Interviewer: A histidine sits on a β-strand in this site, with more strands, loops and helical residues nearby. The target is a HicA family toxin of a type II toxin-antitoxin system from Leuconostoc mesenteroides, possibly a single domain.

Its sequence is: MSKFEKKVAKMRNNPQGWGIDDLRPVFERYGFVEGPANPGSHVSFSHPKLEKINTIPVHKPIKPVYVKQLIDQIDYLEENKLCVI

The starting antibody Fv is: VH: EVQLQESGPSLVKPSQTLSLTCSVTGDSSYIDYLSWIRKFPGNKLEYMGYIFDDGSINYHPSLKSRISITRDTSKNQHYLQLSSVTTEDTATYYCANLDTFYWGEGTLVTVSA VL: DIVLTQSPATLSVTPGDSVSLSCRASQSISKFLHWYQQKSHESPRLLIKYASRLLSGIPSRFSGSGSGTDFTLSINSVETEDFGMYFCQQFQEPPLTFGGGTKLEIK

The two are predicted to dock like this:
């Protein structure tokens, strides 16, 4: 199991307490592209195979709903063999 | 599927406040981000501003002194107010979620004496 | 404000023609540009996100290219349903701005 698969498993088990610096490498590993830098409050991520853009408020801790959304999107991408290598 | 619907008066007199409601219905009633855009006669589009689920707001600088964007999450409604309107504010007004790219049908508001 | 200049303002074509629509930014916006279509009496419809990423359900005859300041929307073999307005929109920085549009009309 890769370090990213282990991190995803931890996030699935407990979506509380994560920061944006925890989520960013996971988004990047699974093929998401970060949007333009906005000062201070929100960051966005898009995936070429997903229609929805994810805009996330970055103040710590990140609300569990956003962590769960990332996990659900990863599960969808893997189930449908849509992961970008 | 999400549906966005603008509502409010179609005619507003100069110097009054234009007030519109955006109602959100459908599969996902969760709205993390809602924008207001208007299209002037002549097909020019102007981004007016937005509100995020954390309550943060951004307004177009040209409108900042006259615009208010608010929401009522319990009703899944968002509100636009534009004060001190002139005939130059005549436009079709849209609400949209620009993360999911759902747009309302738009509502024409005419500012006329 | 970042100004987006679209050209031409109007493009008259016969179905089956291939066309390119230009959008130029007043400063670099990287790939942070969307393309929309708006037909008469309809709301804008997203065609392409991030300059080149075609949305699900959009015909493959549409494609986008460019980065920095110069962007192109291409339509190979225009169909009758493609006539209408086309807008580019930048999201590099607030305020979000739209181009002035290109009207694609039947010759």
């Amino acid at each position: 199991m890769s370090k990213f698969e282990k991190k995803v498993a931890k996030m699935r088990n407990n979506p509380q307490g994560w920061g944006i610096d925890d989520l960013r490498p996971v988004f990047e590993r699974y093929g998401f592209v970060e949007g333009p830098a906005n000062p201070g409050s929100h960051v966005s991520f898009s995936h070429p195979k997903l229609e929805k853009i994810n805009t996330i408020p970055v103040h710590k801790p990140i609300k569990p709903v956003y962590v769960k959304q990332l996990i659900d999107q990863i599960d969808y991408l893997e189930e449908n063999k849509l992961c970008v290598i | 599927e999400v549906q966005l619907q603008e509502s409010g008066p179609s005619l507003v007199k100069p110097s009054q406040t234009l007030s519109l409601t955006c109602s959100v219905t459908g599969d996902s009633s969760y709205i993390d981000y809602l924008s207001w855009i208007r299209k002037f006669p002549g097909n020019k589009l102007e981004y007016m501003g937005y509100i995020f689920d954390d309550g943060s707001i951004n307004y177009h600088p040209s409108l900042k002194s006259r615009i208010s964007i608010t929401r009522d999450t319990s009703k899944n409604q968002h509100y636009l107010q534009l004060s001190s309107v002139t005939t130059e504010d005549t436009a079709t007004y849209y609400c949209a979620n620009l993360d999911t790219f759902y747009w309302g049908e738009g509502t024409l508001v005419t500012v006329s004496a | 404000d970042i100004v987006l200049t679209q050209s031409p303002a109007t493009l008259s074509v016969t179905p089956g023609d291939s066309v390119s629509l230009s959008c130029r930014a007043s400063q670099s916006i990287s790939k942070f540009l969307h393309w929309y279509q708006q037909k008469s009496h309809e709301s804008p419809r997203l065609l392409i996100k991030y300059a080149s990423r075609l949305l699900s359900g959009i015909p493959s005859r549409f494609s986008g290219s460019g980065s920095g300041t110069d962007f192109t929307l291409s339509i190979n073999s225009v169909e009758t349903e493609d006539f209408g307005m086309y807008f580019c929109q930048q999201f590099q920085e607030p305020p979000l701005t739209f181009g002035g549009g290109t009207k694609l009309e039947i010759k």

How should we read the results?

Designer: Every structure here is computed, and every verdict on binding comes from a predicted assessment of the interface, with nothing measured. HC and LC mark the antibody's heavy and light chains, each numbered sequentially. The starting design is the current lead until a candidate outranks it.

Interviewer: Take HC Phe101→Lys/LC Phe32→Arg. What do these residues touch, and how does the candidate fare?

Designer: HC Phe101, in CDR-H3, rests on target Ile53, and LC Phe32, in CDR-L1, lies against target Gly35 and Pro36. The pair is predicted to destabilize the complex severely. No reliable pose emerges. Charged side chains probably suit these nonpolar surfaces poorly, though either replacement could be responsible.

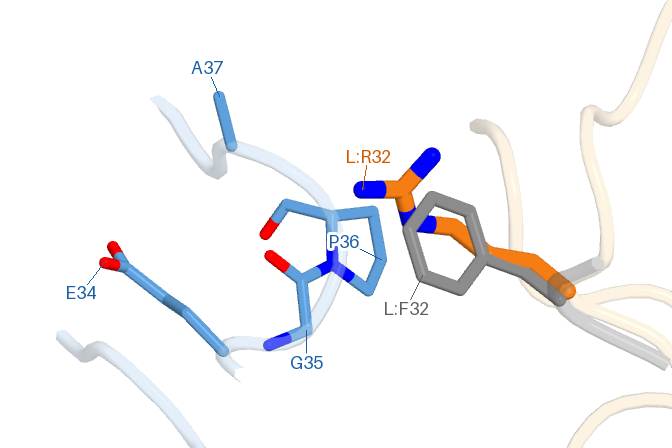
LC Phe32→Arg is overlaid on the lead's pose near target Glu34 to Ala37, with the old side chain gray, the new one orange and the target's residues blue. Each close-up shows one of several predicted models, with close polar atoms joined by dashes; the text counts only contacts that most of the models share.

Interviewer: What about LC Leu55→Tyr/LC Pro94→Leu?

Designer: LC Leu55, in CDR-L2, leans on target Glu51, while LC Pro94, in CDR-L3, only grazes target Asn38. The candidate ranks about level with the current lead, which stays. The tyrosine keeps the Glu51 contact, the new leucine makes no lasting contact, and LC Lys49 loses its hydrogen bond to target Ser46. Both positions seem to have some latitude.

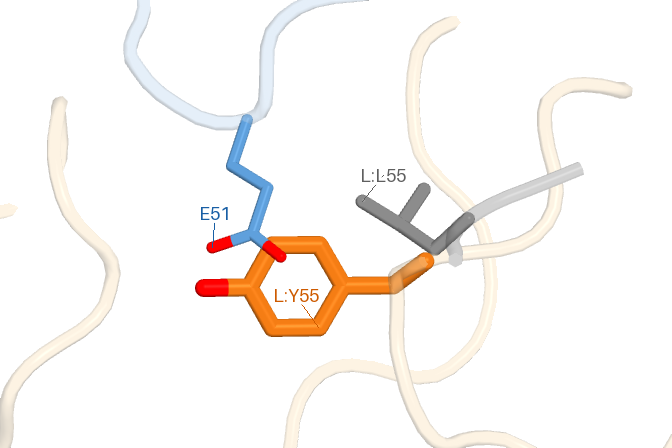
LC Leu55→Tyr is shown beside target Glu51.

Interviewer: And LC Phe32→Leu alone?

Designer: This replaces the ring lying on the target's Gly35–Pro36 loop. The candidate scores far below the current lead. Its placement is uncertain, but greasiness alone is apparently insufficient here. A flat aromatic face can cover glycine backbone and a proline ring in a way that branched leucine may not.

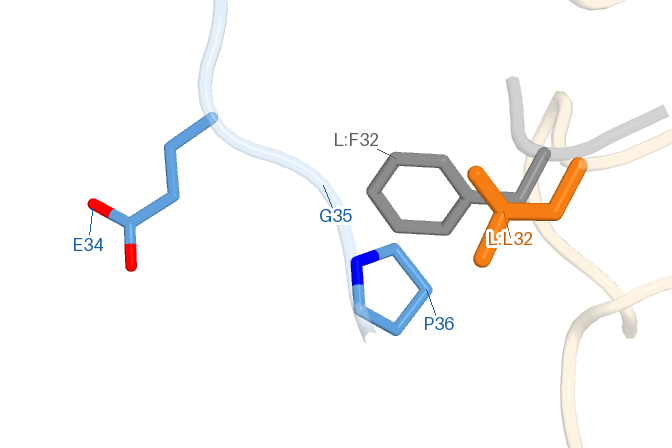
LC Phe32→Leu is shown with target Glu34, Gly35 and Pro36.

Interviewer: What happens with HC Asp99→Met/LC His34→Val?

Designer: HC Asp99, in CDR-H3, pairs backbone to backbone with target Ile53, packs against it, and hydrogen-bonds to the backbone and side chain of target Thr55. LC His34, in CDR-L1, just brushes Ile53. The modelled interaction gets much weaker, and no dependable pose remains. Methionine cannot reproduce a carboxylate's hydrogen bonds, which is a plausible cause, but the valine may contribute.

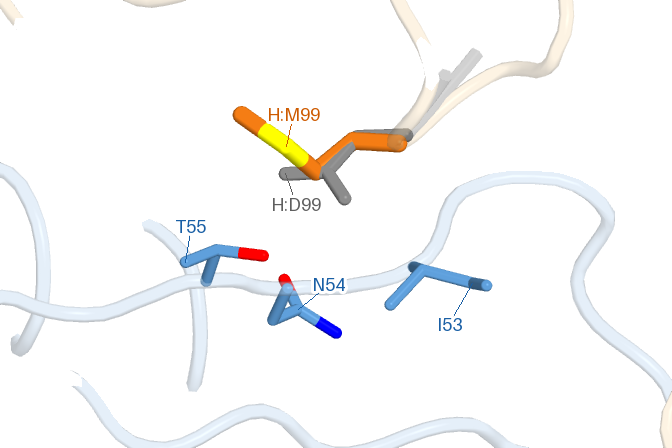
HC Asp99→Met is overlaid on the lead's pose beside target Ile53, Asn54 and Thr55.

Interviewer: How does HC Phe52→Val do?

Designer: That CDR-H2 ring packs against target Thr55 and His42, the strand histidine you describe. Valine is predicted to diminish binding sharply. The model cannot place the antibody with confidence; presumably valine is too short to bridge those residues.

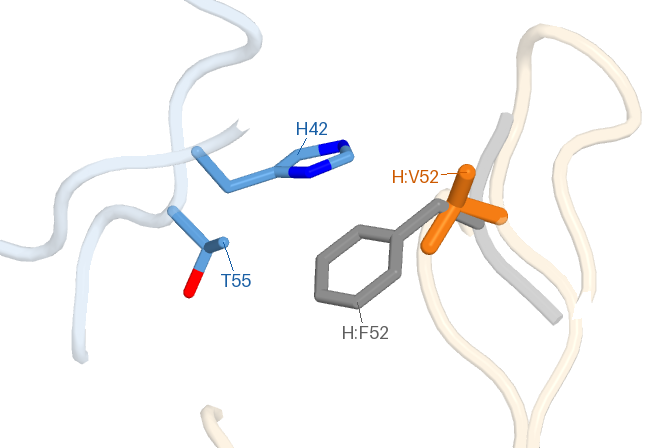
HC Phe52→Val is overlaid on the lead's pose with target His42 and Thr55.

Interviewer: And HC Phe52→Gln?

Designer: The same ring over target His42 and Thr55 gives way to a flexible amide. This ranks far worse than the current lead, again without a trustworthy pose. Glutamine reaches farther than valine, so the two results together suggest a need for a broad, rigid surface.

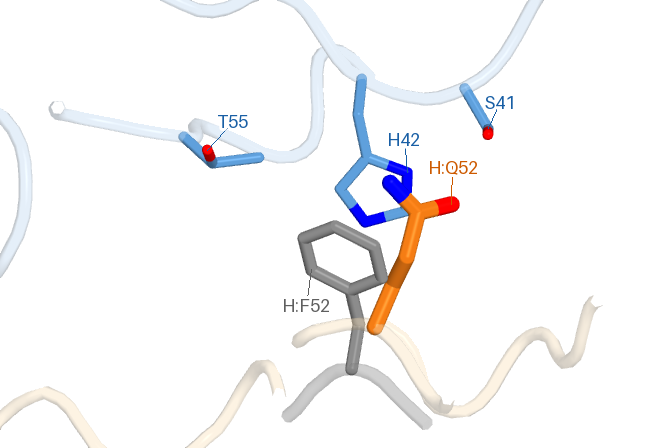
HC Phe52→Gln is overlaid on the lead's pose near target Ser41, His42 and Thr55.

Interviewer: What does HC Ser56→Arg do?

Designer: The serine, also in CDR-H2, has only glancing contact with target His42. Arginine is predicted to destabilize the complex greatly. With no credible pose to inspect, I can only suggest that its bulk or positive charge is unwelcome beside the histidine.

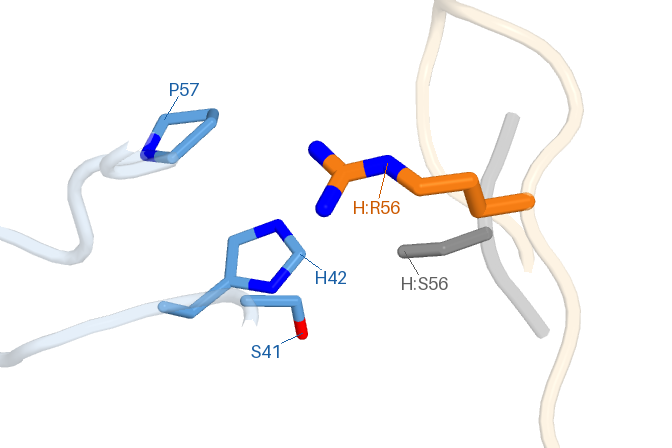
HC Ser56→Arg is overlaid on the lead's pose near target Ser41, His42 and Pro57.

Interviewer: How about LC Gln92→Phe?

Designer: This CDR-L3 glutamine skims target Pro36. The candidate scores below the current lead, though less drastically. Its pose is uncertain, and the old contact is too faint to explain the drop.

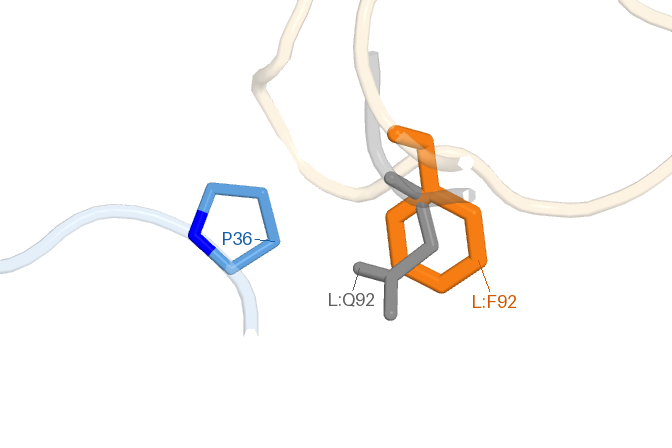
LC Gln92→Phe is shown next to target Pro36.

Interviewer: What of LC Phe32→Met/LC Leu55→Ile?

Designer: The phenylalanine covers target Gly35 and Pro36, and the leucine meets target Glu51. Predicted binding diminishes steeply, so the starting design remains the current lead. No pose is convincing. Losing the ring is the likelier cause, given leucine's result at that position, but isoleucine is not tested separately.

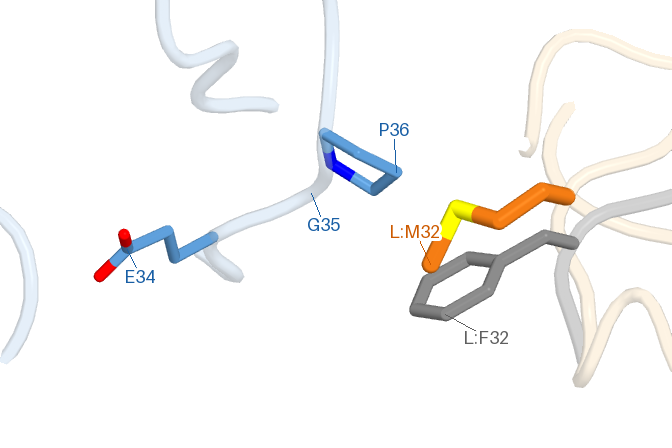
LC Phe32→Met is shown with target Glu34, Gly35 and Pro36.

Interviewer: And HC Asp32→Asn?

Designer: This CDR-H1 aspartate forms a salt bridge with target Lys52. The replacement is predicted to boost binding, and the candidate becomes the current lead. Asparagine hydrogen-bonds to the backbone of target Thr55 and packs against target Tyr66. HC Tyr30 now rests on Lys52, while backbone hydrogen bonds link HC Ser29 with target Gln69 and HC Asp53 with target Lys63. LC Lys49 loses its bond to target Ser46. An amide can donate a hydrogen bond where a carboxylate cannot, which may let the loop settle more broadly and outweigh the lost salt bridge.

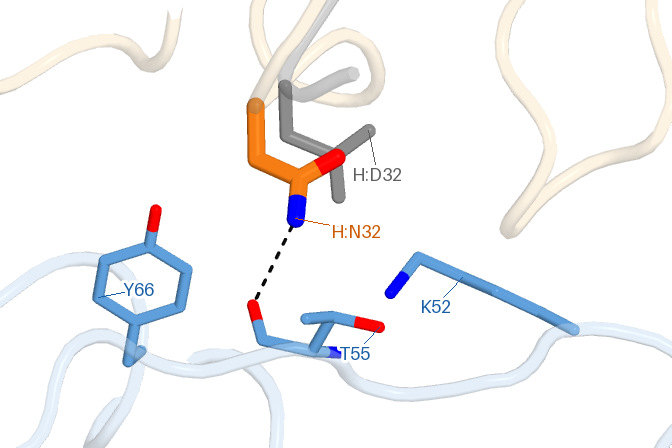
HC Asp32→Asn is shown among target Lys52, Thr55 and Tyr66.

Interviewer: From there, what about HC Ser56→Asp/LC Phe91→Ile?

Designer: The serine grazes target His42, and LC Phe91, in CDR-L3, sits against target Pro36. The modelled interaction gets stronger, and both replacements carry forward. Aspartate now packs against His42 and isoleucine keeps the Pro36 contact, although HC Asp54 loses a hydrogen bond to target His59. A short acid may suit the histidine better than the long, basic arginine does, but the credit cannot be divided between these replacements.

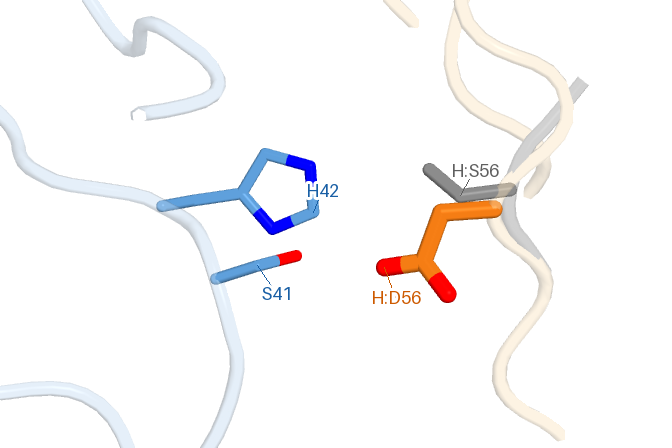
HC Ser56→Asp is shown beside target Ser41 and His42.

Interviewer: How does LC Arg53→Asp fare?

Designer: In the current lead, this CDR-L2 arginine hydrogen-bonds to target Ser46. The candidate ranks better and takes over. Aspartate lies against target Pro48. LC Lys49 gains hydrogen bonds to target Ser46 and the His47 backbone while losing its bond to the Glu51 backbone, and HC Asp56 gains one to target Ser41. Removing a long cation near LC Lys49 may free that lysine to engage the loop.

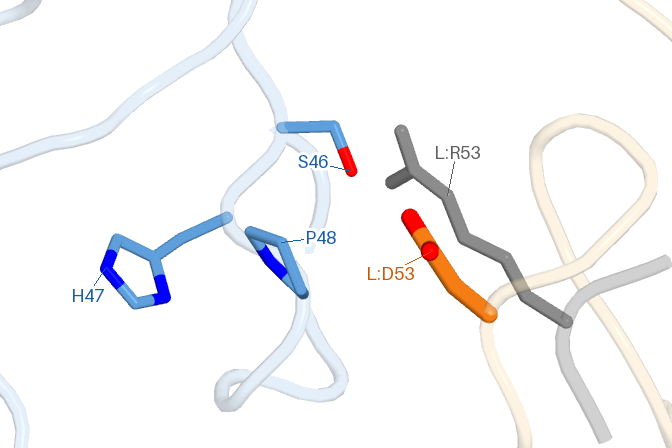
LC Arg53→Asp is shown with target Ser46, His47 and Pro48.

Interviewer: And LC Lys31→Ile/LC Pro94→Leu?

Designer: LC Lys31, in CDR-L1, scarcely reaches target Val33, and the proline has no persistent contact. The modelled interaction is essentially unchanged, so neither is kept. Isoleucine also just brushes Val33, and leucine finds no steady partner. Extra hydrophobicity probably achieves little this far out.

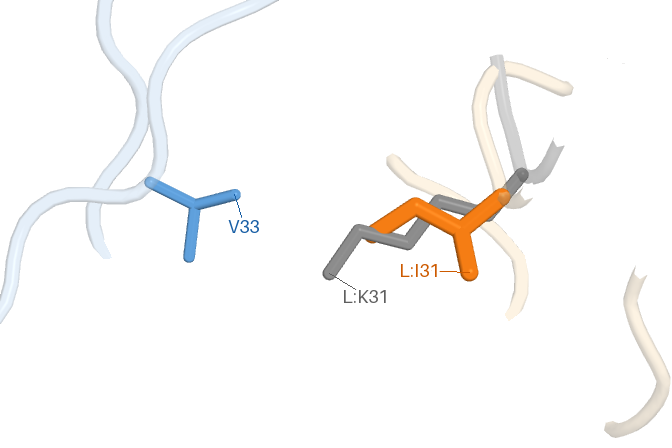
LC Lys31→Ile is shown near target Val33.

Interviewer: What happens with HC Phe101→Tyr/LC Phe32→Asp?

Designer: These are the rings on target Ile53 and on target Gly35 and Pro36, respectively. The result falls far below the current lead in score, with no reliable pose. Aspartate removes the aromatic face from the glycine–proline loop, which could account for it, so the tyrosine's own effect stays unknown.

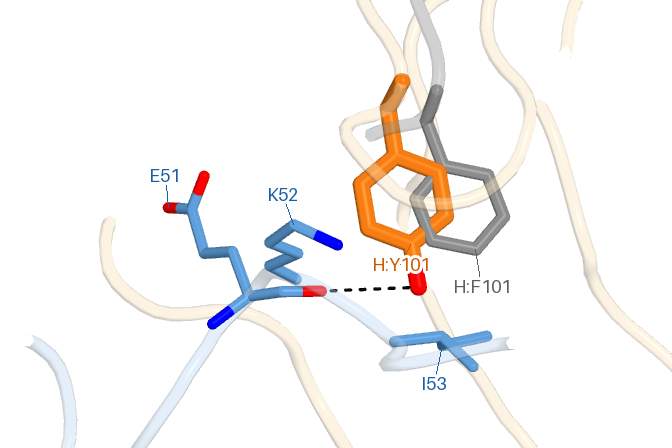
HC Phe101→Tyr is shown with target Glu51, Lys52 and Ile53.

Interviewer: What about HC Ser29→Thr/LC Phe32→Leu?

Designer: HC Ser29, in CDR-H1, hydrogen-bonds through its backbone to target Gln69, and the phenylalanine still covers target Gly35 and Pro36. This candidate ranks far worse than the current lead. Threonine loses the bond and merely grazes target Val65. Leucine does touch Gly35 and Pro36, but given its earlier result alone, it probably fits less well than the ring. Both changes may cost something.

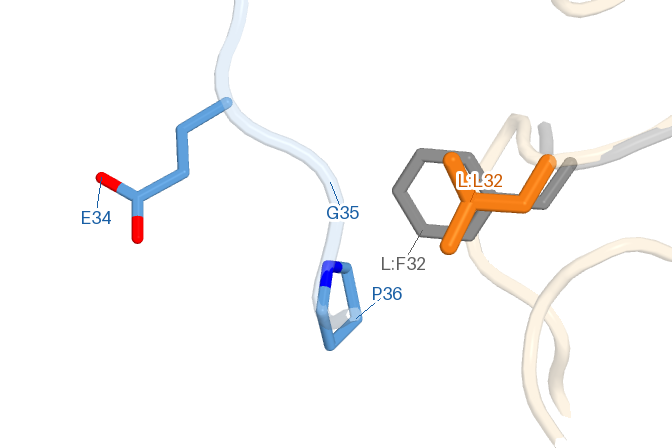
LC Phe32→Leu is shown against target Glu34, Gly35 and Pro36.

Interviewer: And LC Lys49→Arg/LC Leu54→Phe?

Designer: LC Lys49, a framework residue, hydrogen-bonds to target Ser46 and the backbone of His47 and Leu50, and packs against target Glu51 and Ile53. LC Leu54, in CDR-L2, skims target Pro48. The pair is predicted to destabilize the complex and is dropped. Arginine bonds to the target backbone at His47, Leu50 and Glu51 and still touches Ile53, but misses Ser46. Phenylalanine only skims Pro48. LC Asp53 also comes away from Pro48, and LC Ser56 from Glu51. The larger side chains may nudge CDR-L2 outward, though neither is isolated.

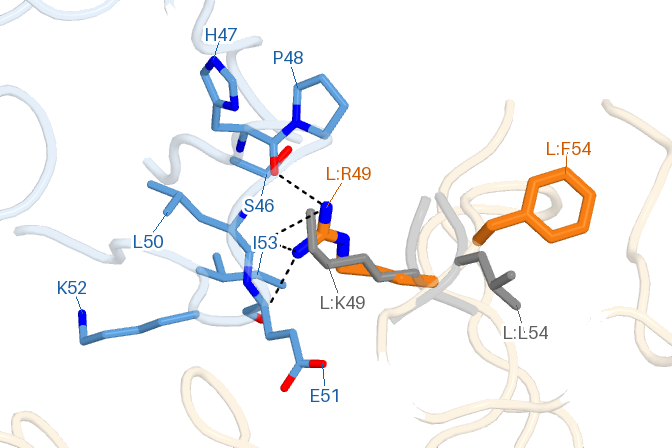
LC Lys49→Arg/LC Leu54→Phe is shown with target Ser46, His47, Pro48 and Leu50 to Ile53.

Interviewer: Which design comes out best overall?

Designer: The one carrying HC Asp32→Asn/HC Ser56→Asp/LC Arg53→Asp/LC Phe91→Ile. It ranks far better than the start and has a confidently predicted interface, though whether it really binds is unknown.

Its sequence is: VH: EVQLQESGPSLVKPSQTLSLTCSVTGDSSYINYLSWIRKFPGNKLEYMGYIFDDGDINYHPSLKSRISITRDTSKNQHYLQLSSVTTEDTATYYCANLDTFYWGEGTLVTVSA VL: DIVLTQSPATLSVTPGDSVSLSCRASQSISKFLHWYQQKSHESPRLLIKYASDLLSGIPSRFSGSGSGTDFTLSINSVETEDFGMYFCQQIQEPPLTFGGGTKLEIK

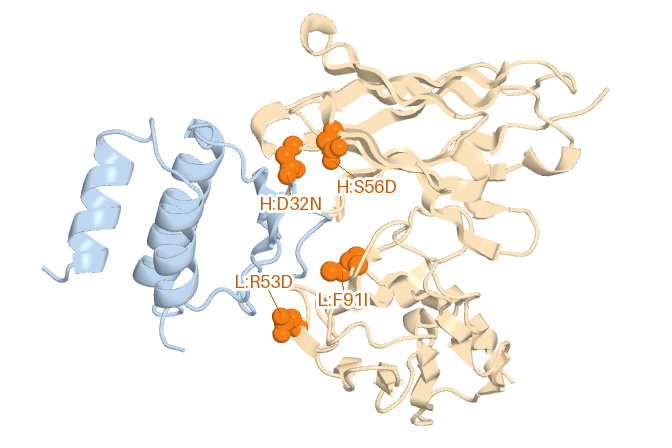
The whole final complex is shown with the target pale blue, the binder pale orange and the side chains that differ from the start as orange spheres.

Interviewer: So what does this target want from a binder?

Designer: The predictions favor aromatic rings at LC Phe32, over target Gly35 and Pro36, and at HC Phe52, over target His42 and Thr55. They favor a neutral amide at HC Asn32, by target Thr55 and Tyr66, and a short acid at LC Asp53, by target Pro48.

Other preferences rest on paired replacements and are less certain: HC Asp99 bonding along target Ile53 to Thr55, HC Phe101 on Ile53, HC Asp56 by target Ser41 and His42, and LC Lys49 bonding into the stretch from target Ser46 to Leu50. In the final model, HC Asp53 adds a salt bridge to target Lys63 and a hydrogen bond to Tyr66.

The predictions argue against trading LC Phe32 or HC Phe52 for nonaromatic side chains, and against arginine at HC position 56 or phenylalanine at LC position 92. Added hydrophobicity at LC positions 31 and 94 brings no predicted gain.